Q: The target is pyrimidine/purine nucleoside phosphorylase from Yersinia pestis bv. Antiqua, and the binder is a 120-residue nanobody.

Target sequence: MLKFNEYFTGKVKSIGFDSDSIGPASVGVMEKGEYTFSTAKAEEMTVITGSLKVLIPGSPDWQTFMPGETFYIPGESEFNLQVAEASSYLCKYLS

Starting nanobody: QVQLVESGGALVQPGGSLRLSCAASGFTSDYALMSWYRQAPGKEREWVAAISLRSGFISYEDSVKGRFTISRDDARNTVYLQMNSLKPEDTAVYYCARELLSAYSPDAYWGQGTQVTVSS

Here is the predicted structure of the unmutated complex.
Amino acid sequence: MLKFNEYFTGKVKSIGFDSDSIGPASVGVMEKGEYTFSTAKAEEMTVITGSLKVLIPGSPDWQTFMPGETFYIPGESEFNLQVAEASSYLCKYLS
Amino acid sequence: QVQLVESGGALVQPGGSLRLSCAASGFTSDYALMSWYRQAPGKEREWVAAISLRSGFISYEDSVKGRFTISRDDARNTVYLQMNSLKPEDTAVYYCARELLSAYSPDAYWGQGTQVTVSS
Repeated sequence: MLKFNEYFTGKVKSIGFDSDSIGPASVGVMEKGEYTFSTAKAEEMTVITGSLKVLIPGSPDWQTFMPGETFYIPGESEFNLQVAEASSYLCKYLS
Repeated sequence: QVQLVESGGALVQPGGSLRLSCAASGFTSDYALMSWYRQAPGKEREWVAAISLRSGFISYEDSVKGRFTISRDDARNTVYLQMNSLKPEDTAVYYCARELLSAYSPDAYWGQGTQVTVSS
């Protein structure tokens, strides 16, 4: 079943789904802005369009990820984003 | 029993300041996001600011950045919103939330709200 999620007053929207090939996942779009997310399980994030500038716990520096690039966020954690233009992503929820 | 209780809402004049508090109890994890939202009469609830509980990461909605400051007191399990340079458009009921956002099944707990009115 597809699941619609909305965050930050609609500035971030996603469709969650179960995939036979990649497991539980979501595809979403973020408007320009600054966001903080909390995570339960570890995540693999792949940028599809635009770019995501990310601060990961334990990293001293922000890192920018371009389309096709992937980053990981540990479970039971958080990350900060700076999004300079509307950007899209694939998120895989890791066990 | 989990609970969020907001306080500090008041009537203030434009240019004034208020500090809102959100006391949390009964929660067992510390990796959640604590957020402030607001809802003006006849409008949808809108996100204002957030702070993460483990790393202390902070973000603000553009219209409040530079005027509002979110902070936390871990010893008291309390999150604050310091609101400076208040404008009539800041008039709203302010809600505290505790959220797990980037999850397969996102979850949120909400307080009852506290009224802020900015008017001469």

Where does the nanobody sit?

A: Mostly on the target's strands, with CDR2 near target Thr36 and Glu78, and CDR3 near target Tyr7 and Ser38. Numbering is sequential along each chain. Every structure and binding effect here is computed, not measured.

Q: Each step mutates the incumbent, the best design so far. The first is R54S/A103L/P106K. Binder Arg54 hydrogen-bonds to target Glu76 and Glu78, Ala103 grazes the target, and Pro106 rests against target Asn5 and Tyr7. Is binding predicted to strengthen or weaken?

A: Neither; predicted binding stays about the same, so the start remains the incumbent. Binder Leu103 reaches a hydrophobic pocket including target Phe37, Met45 and Phe79, and Lys106 bonds to target Glu6's backbone. Losses elsewhere, including packing against target Thr39 and Ala40, may offset this.

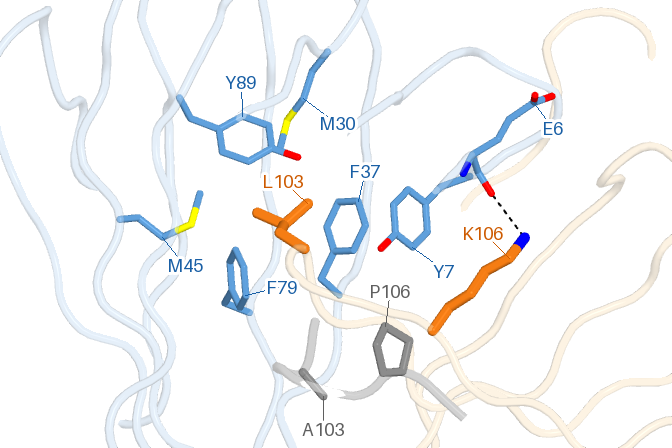
A103L and P106K, old binder overlaid on the new pose, with old side chains gray, new ones orange, and target residues including Tyr7 and Phe37 blue. The close-ups each come from a single predicted structure, whose polar contacts are dashed; the discussion ignores those that don't recur across predictions.

Q: Binder Leu33 touches target Thr36, while Ser52 and Ser59 hydrogen-bond to target Glu78 and Thr36, respectively. Would L33Y/S52L/S59L hurt?

A: Yes, it's predicted to hurt badly, and the binder cannot be placed reliably. Leucine side chains cannot make those hydrogen bonds, which may contribute.

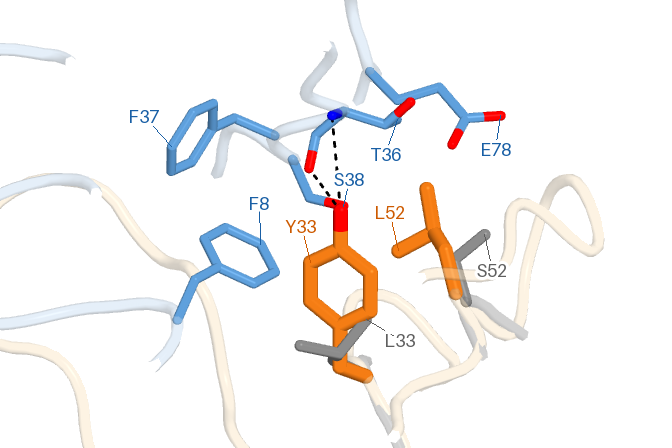
L33Y and S52L near target Thr36 and Glu78, old binder overlaid on the new pose.

Q: Next is I58H/S59H/L101A. Binder Ile58 skims target Thr36, Ser59 bonds to it, and Leu101 lies against target Tyr7, Phe8 and Phe37. Is this bad news for binding?

A: Yes, predicted binding suffers. The pose is uncertain, but alanine probably covers less of that aromatic patch, and the histidines may also cost something.

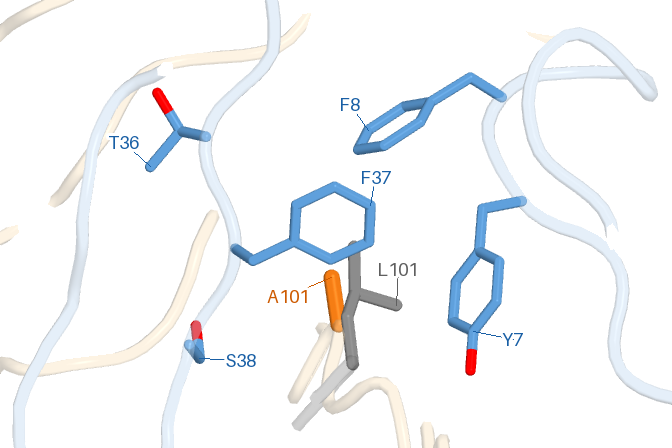
L101A beside target Tyr7, Phe8 and Phe37.

Q: Binder Ser102 touches target Phe37 and hydrogen-bonds to target Ser38 and Glu43. Should S102T strengthen or weaken binding?

A: It's predicted to strengthen it, making this the incumbent. Thr102 trades those contacts for packing against target Thr39 and a backbone hydrogen bond to target Tyr7. Binder Leu33 also gains target Phe37 and Ser38, so the added methyl may reseat the binder favorably.

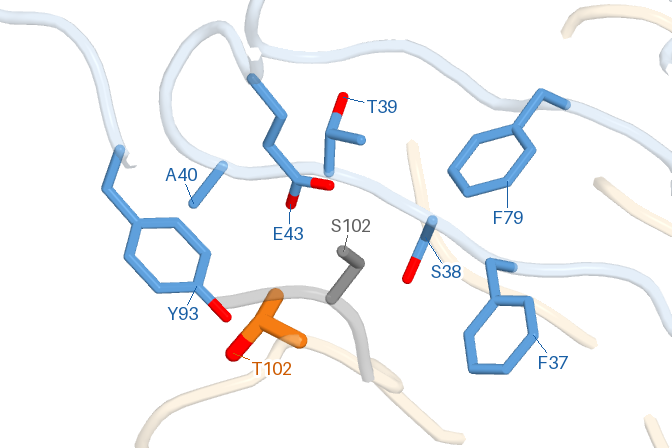
S102T among target Phe37, Ser38, Thr39 and Glu43.

Q: With binder Leu33 now against target Thr36, Phe37 and Ser38, would L33H hurt?

A: Yes, it's expected to hurt greatly, and no dependable pose emerges. A polar ring may fit poorly where leucine lay along the strand.

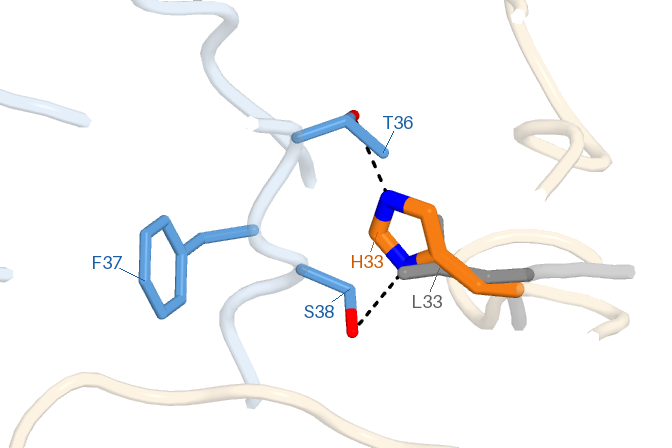
L33H beside target Thr36, Phe37 and Ser38.

Q: Take R54K/F57I/L100E. Binder Arg54 bonds to target Glu76 and Glu78, Phe57 covers a patch including target Leu55 and Phe79, and Leu100 brushes target Ser38. Bad news?

A: Yes, predicted binding falls sharply, leaving the placement unclear. Losing the aromatic ring could matter, though this step cannot separate the mutations.

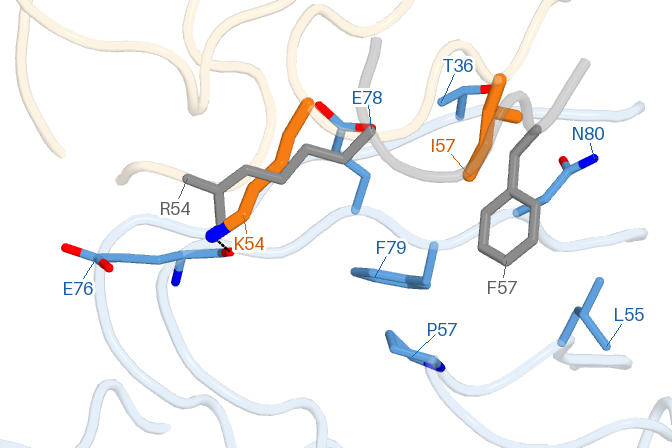
F57I and R54K near target Leu55, Glu76, Glu78 and Phe79.

Q: Does F57V alone, at that patch around target Leu55 and Phe79, strengthen or weaken binding?

A: It's predicted to weaken it greatly, with no trustworthy pose. This isolates binder Phe57: valine is hydrophobic too, but probably too small to replace the broad ring.

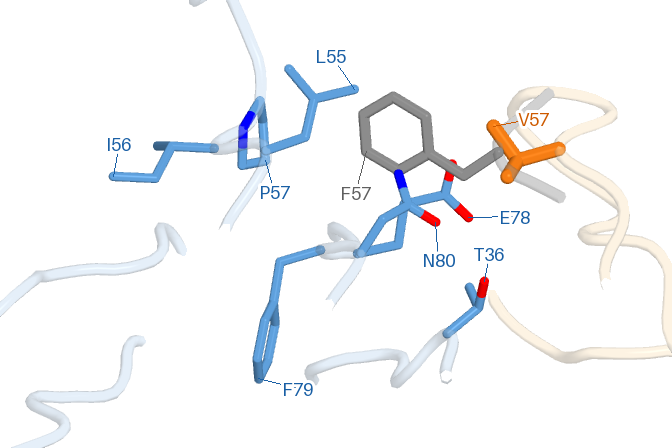
F57V facing target Leu55, Phe79 and Asn80.

Q: Binder Leu33 lies along target Thr36 to Ser38, Ser52 bonds to target Glu78, and Tyr104 leans on target Pro24 and Tyr93. Would L33N/S52L/Y104A hurt?

A: Yes, the predicted loss is large and the geometry unresolved. Packing and a hydrogen bond may be lost together.

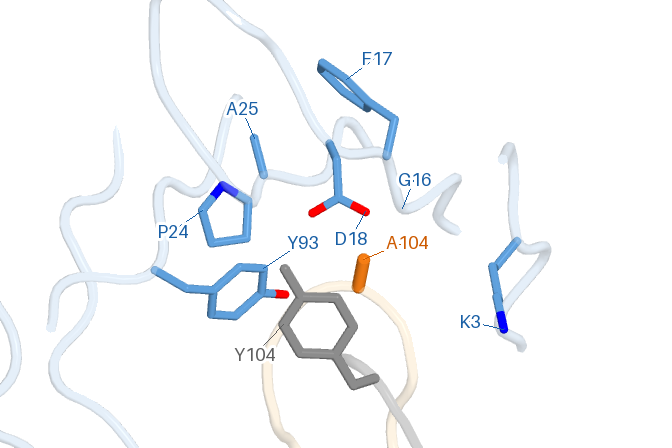
Y104A near target Lys3, Pro24 and Tyr93.

Q: Binder Tyr31 rests against target Glu76. Is Y31K bad news?

A: Yes, modelled binding suffers heavily, with no clear pose. Lysine near glutamate sounds attractive, and the contacts don't explain a loss this large.

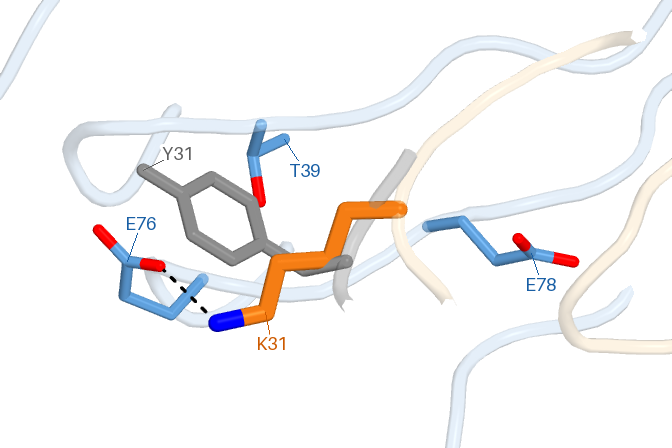
Y31K near target Thr39, Glu76 and Glu78.

Q: Next is S52Y/L101P/T102M. Binder Ser52 bonds to target Glu78, while the Leu101 and Thr102 backbones bond to target Ser38 and Tyr7, respectively. Stronger or weaker?

A: Far weaker in the prediction, and the arrangement is uncertain. Proline lacks a backbone NH and may distort CDR3, while the larger replacements could crowd their neighbors.

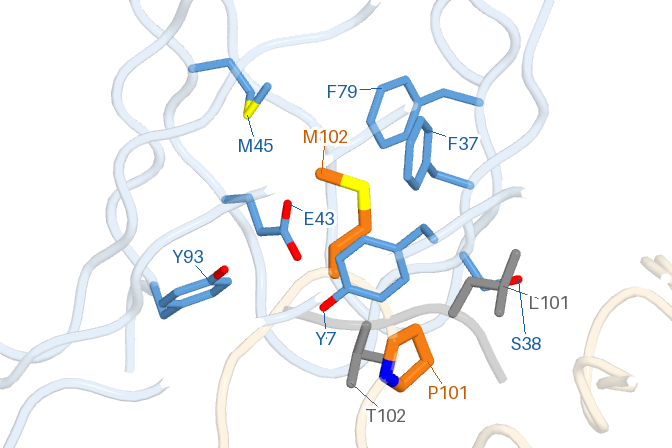
T102M and L101P near target Tyr7, Phe37 and Ser38.

Q: Would S52K/F57S/L101R hurt? Binder Ser52 and Phe57 meet the target around Glu78, and Leu101 meets target Tyr7 and Phe8.

A: Yes, it's predicted to hurt severely, without a reliable pose. Polar replacements probably sacrifice hydrophobic packing in both loops.

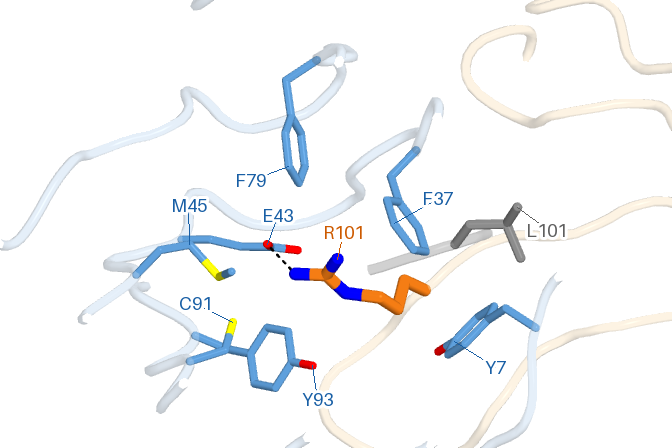
L101R near target Tyr7, Phe37 and Glu43, old binder overlaid on the new pose.

Q: Consider L33Y/S52T/A103K. Binder Leu33 lines target Thr36 to Ser38, Ser52 bonds to target Glu78, and Ala103 touches target Tyr93. Is that bad for binding?

A: Yes, computed binding drops steeply, and the binder's position is doubtful. Added bulk, or a charge near the hydrophobic pocket, could be responsible.

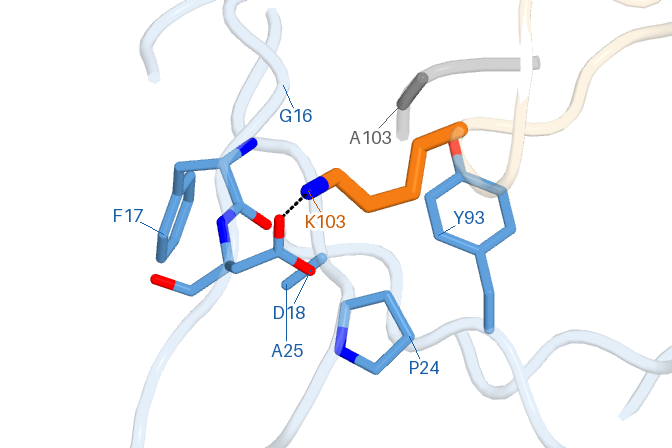
A103K near target Asp18, Pro24 and Tyr93, old binder overlaid on the new pose.

Q: Next is A32P/A103L/Y104R. Binder Ala32 has no steady contact, Ala103 touches target Tyr93, and Tyr104 touches target Pro24 and Tyr93. Does binding strengthen or weaken?

A: It's predicted to strengthen greatly, and these mutations join S102T in the incumbent. Leu103 nestles among target Phe37, Met45, Phe79, Tyr89, Cys91 and Tyr93. Arg104 keeps the tyrosine's packing partners, its backbone bonding to target Asn5 and Tyr93, while Pro32 only grazes target Ser38. Filling the pocket probably helps, but Leu103 also appears in the neutral first step, so context seems to matter.

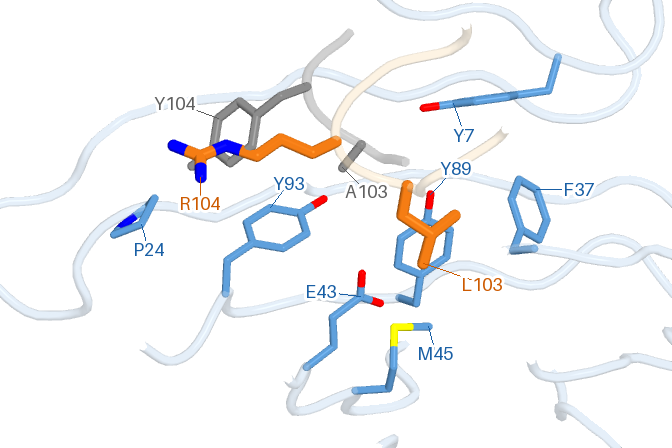
A103L and Y104R among target Pro24, Phe37, Met45 and Tyr93.

Q: Would T102S/L103A/R104A hurt? Binder Thr102 touches target Ser38 and Thr39, Leu103 occupies the pocket, and Arg104 meets target Pro24 and Tyr93.

A: Yes, it's predicted to hurt a lot. All three still make backbone hydrogen bonds, but their packing shrinks to target Tyr93 alone. That suggests the side chains supply much of the fit.

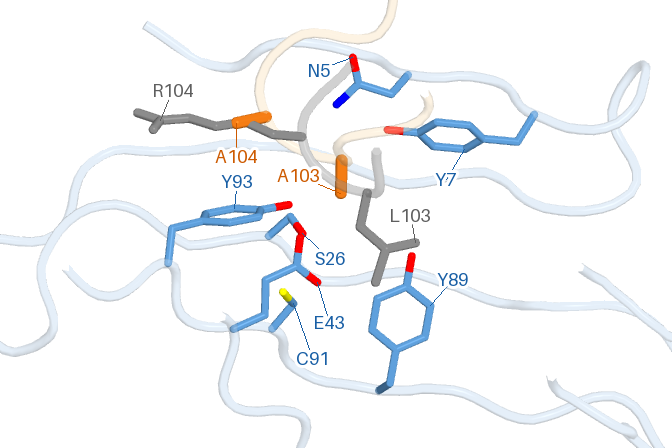
L103A and R104A near target Tyr7, Tyr89 and Tyr93.

Q: T102F/L103F/P106Q changes binder Thr102 beside target Thr39, Leu103 in the pocket, and Pro106 against target Asn5 and Tyr7. Bad news?

A: Yes, predicted binding suffers greatly, and no pose is convincing. Adjacent phenylalanines may be too bulky here.

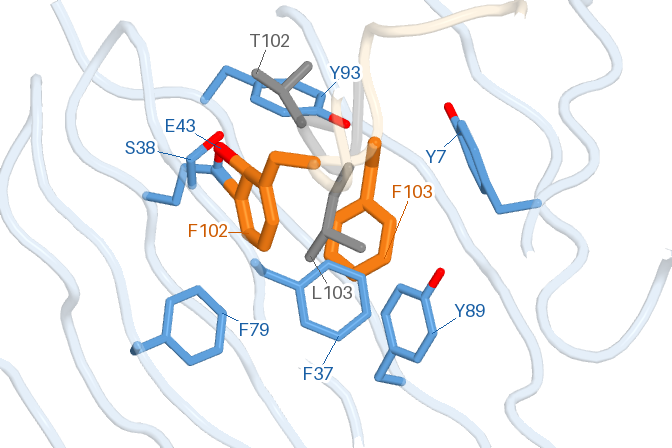
L103F and T102F among target Phe37, Phe79 and Tyr93.

Q: Binder Arg54 now contacts target Ser77 and Glu78, Leu100 brushes target Ser38, and Pro106 touches target Asn5 and Tyr7. Should R54S/L100R/P106K strengthen or weaken binding?

A: It's predicted to strengthen it, and becomes the incumbent. Ser54 hardly reaches target Glu78, but Arg100 and Lys106 hydrogen-bond to the backbones of target Thr39 and Glu6, respectively. Their long donor side chains may suit exposed carbonyls, though no mutation is isolated.

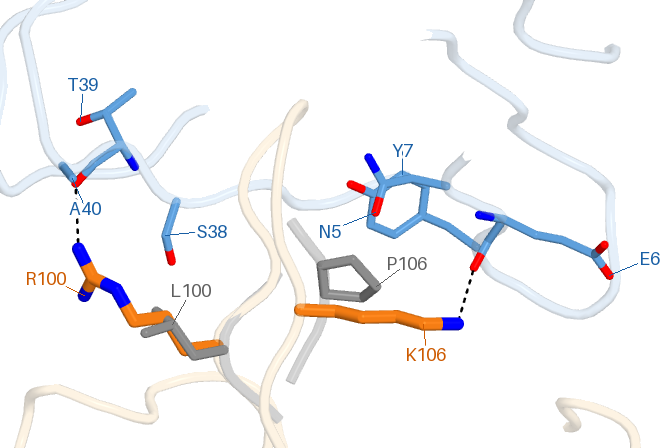
P106K and L100R near target Glu6, Tyr7, Ser38 and Thr39.

Q: Binder Leu101 touches target Tyr7, Phe8 and Phe37 and pairs backbones with target Ser38. Would L101N hurt?

A: No, the prediction shows no real effect, so the incumbent stays. Asn101 loses target Phe8 but keeps the other contacts, which may be enough.

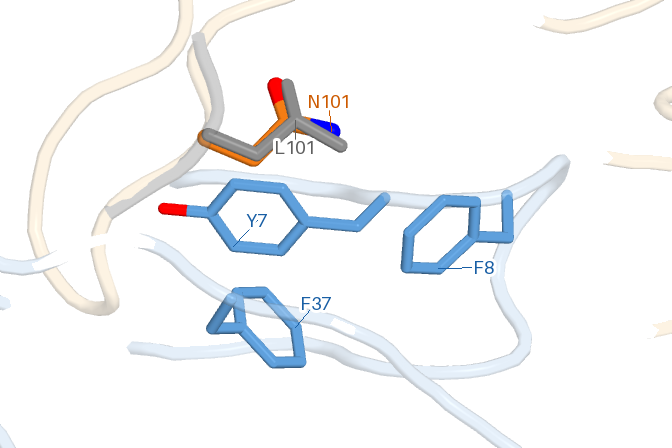
L101N beside target Tyr7, Phe8 and Phe37.

Q: Which design is best overall?

A: The one carrying A32P/R54S/L100R/S102T/A103L/Y104R/P106K. It's predicted to bind far better than the start, with a confidently modelled interface.

Final nanobody: QVQLVESGGALVQPGGSLRLSCAASGFTSDYPLMSWYRQAPGKEREWVAAISLSSGFISYEDSVKGRFTISRDDARNTVYLQMNSLKPEDTAVYYCARERLTLRSKDAYWGQGTQVTVSS

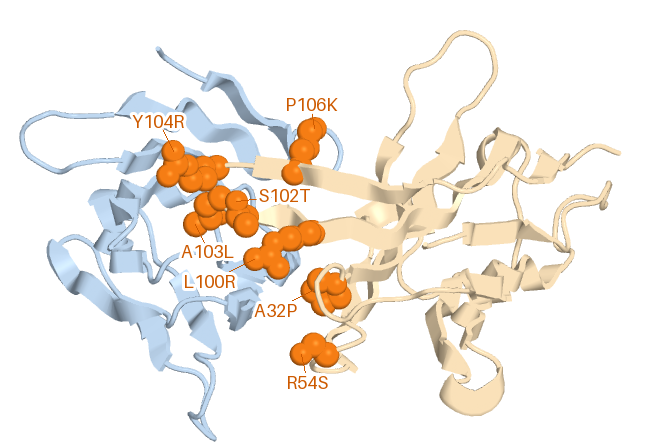
The final complex, target pale blue and binder pale orange, with side chains changed from the start as orange spheres.

Q: What does this target want from a binder?

A: The predictions favor a CDR3 whose backbone hydrogen-bonds to target Tyr7, Ser38 and Tyr93, with binder Leu103 in the hydrophobic pocket. On the binder, threonine beats serine at 102, and 101 accepts leucine or asparagine. Arg100, Arg104 and Lys106, long side chains that lie against the target, are favored within combinations, as is Leu103.

Elsewhere on the binder, they favor keeping aromatic Tyr31 and Phe57 and aliphatic Leu33, each supported by a single mutation. Small, polar Ser52 facing target Glu78 also looks worth keeping, though it never changes alone. Combinations that trim binder positions 102 to 104, crowd that stretch with phenylalanines, or put proline at 101 or lysine at 103 are predicted to bind far worse.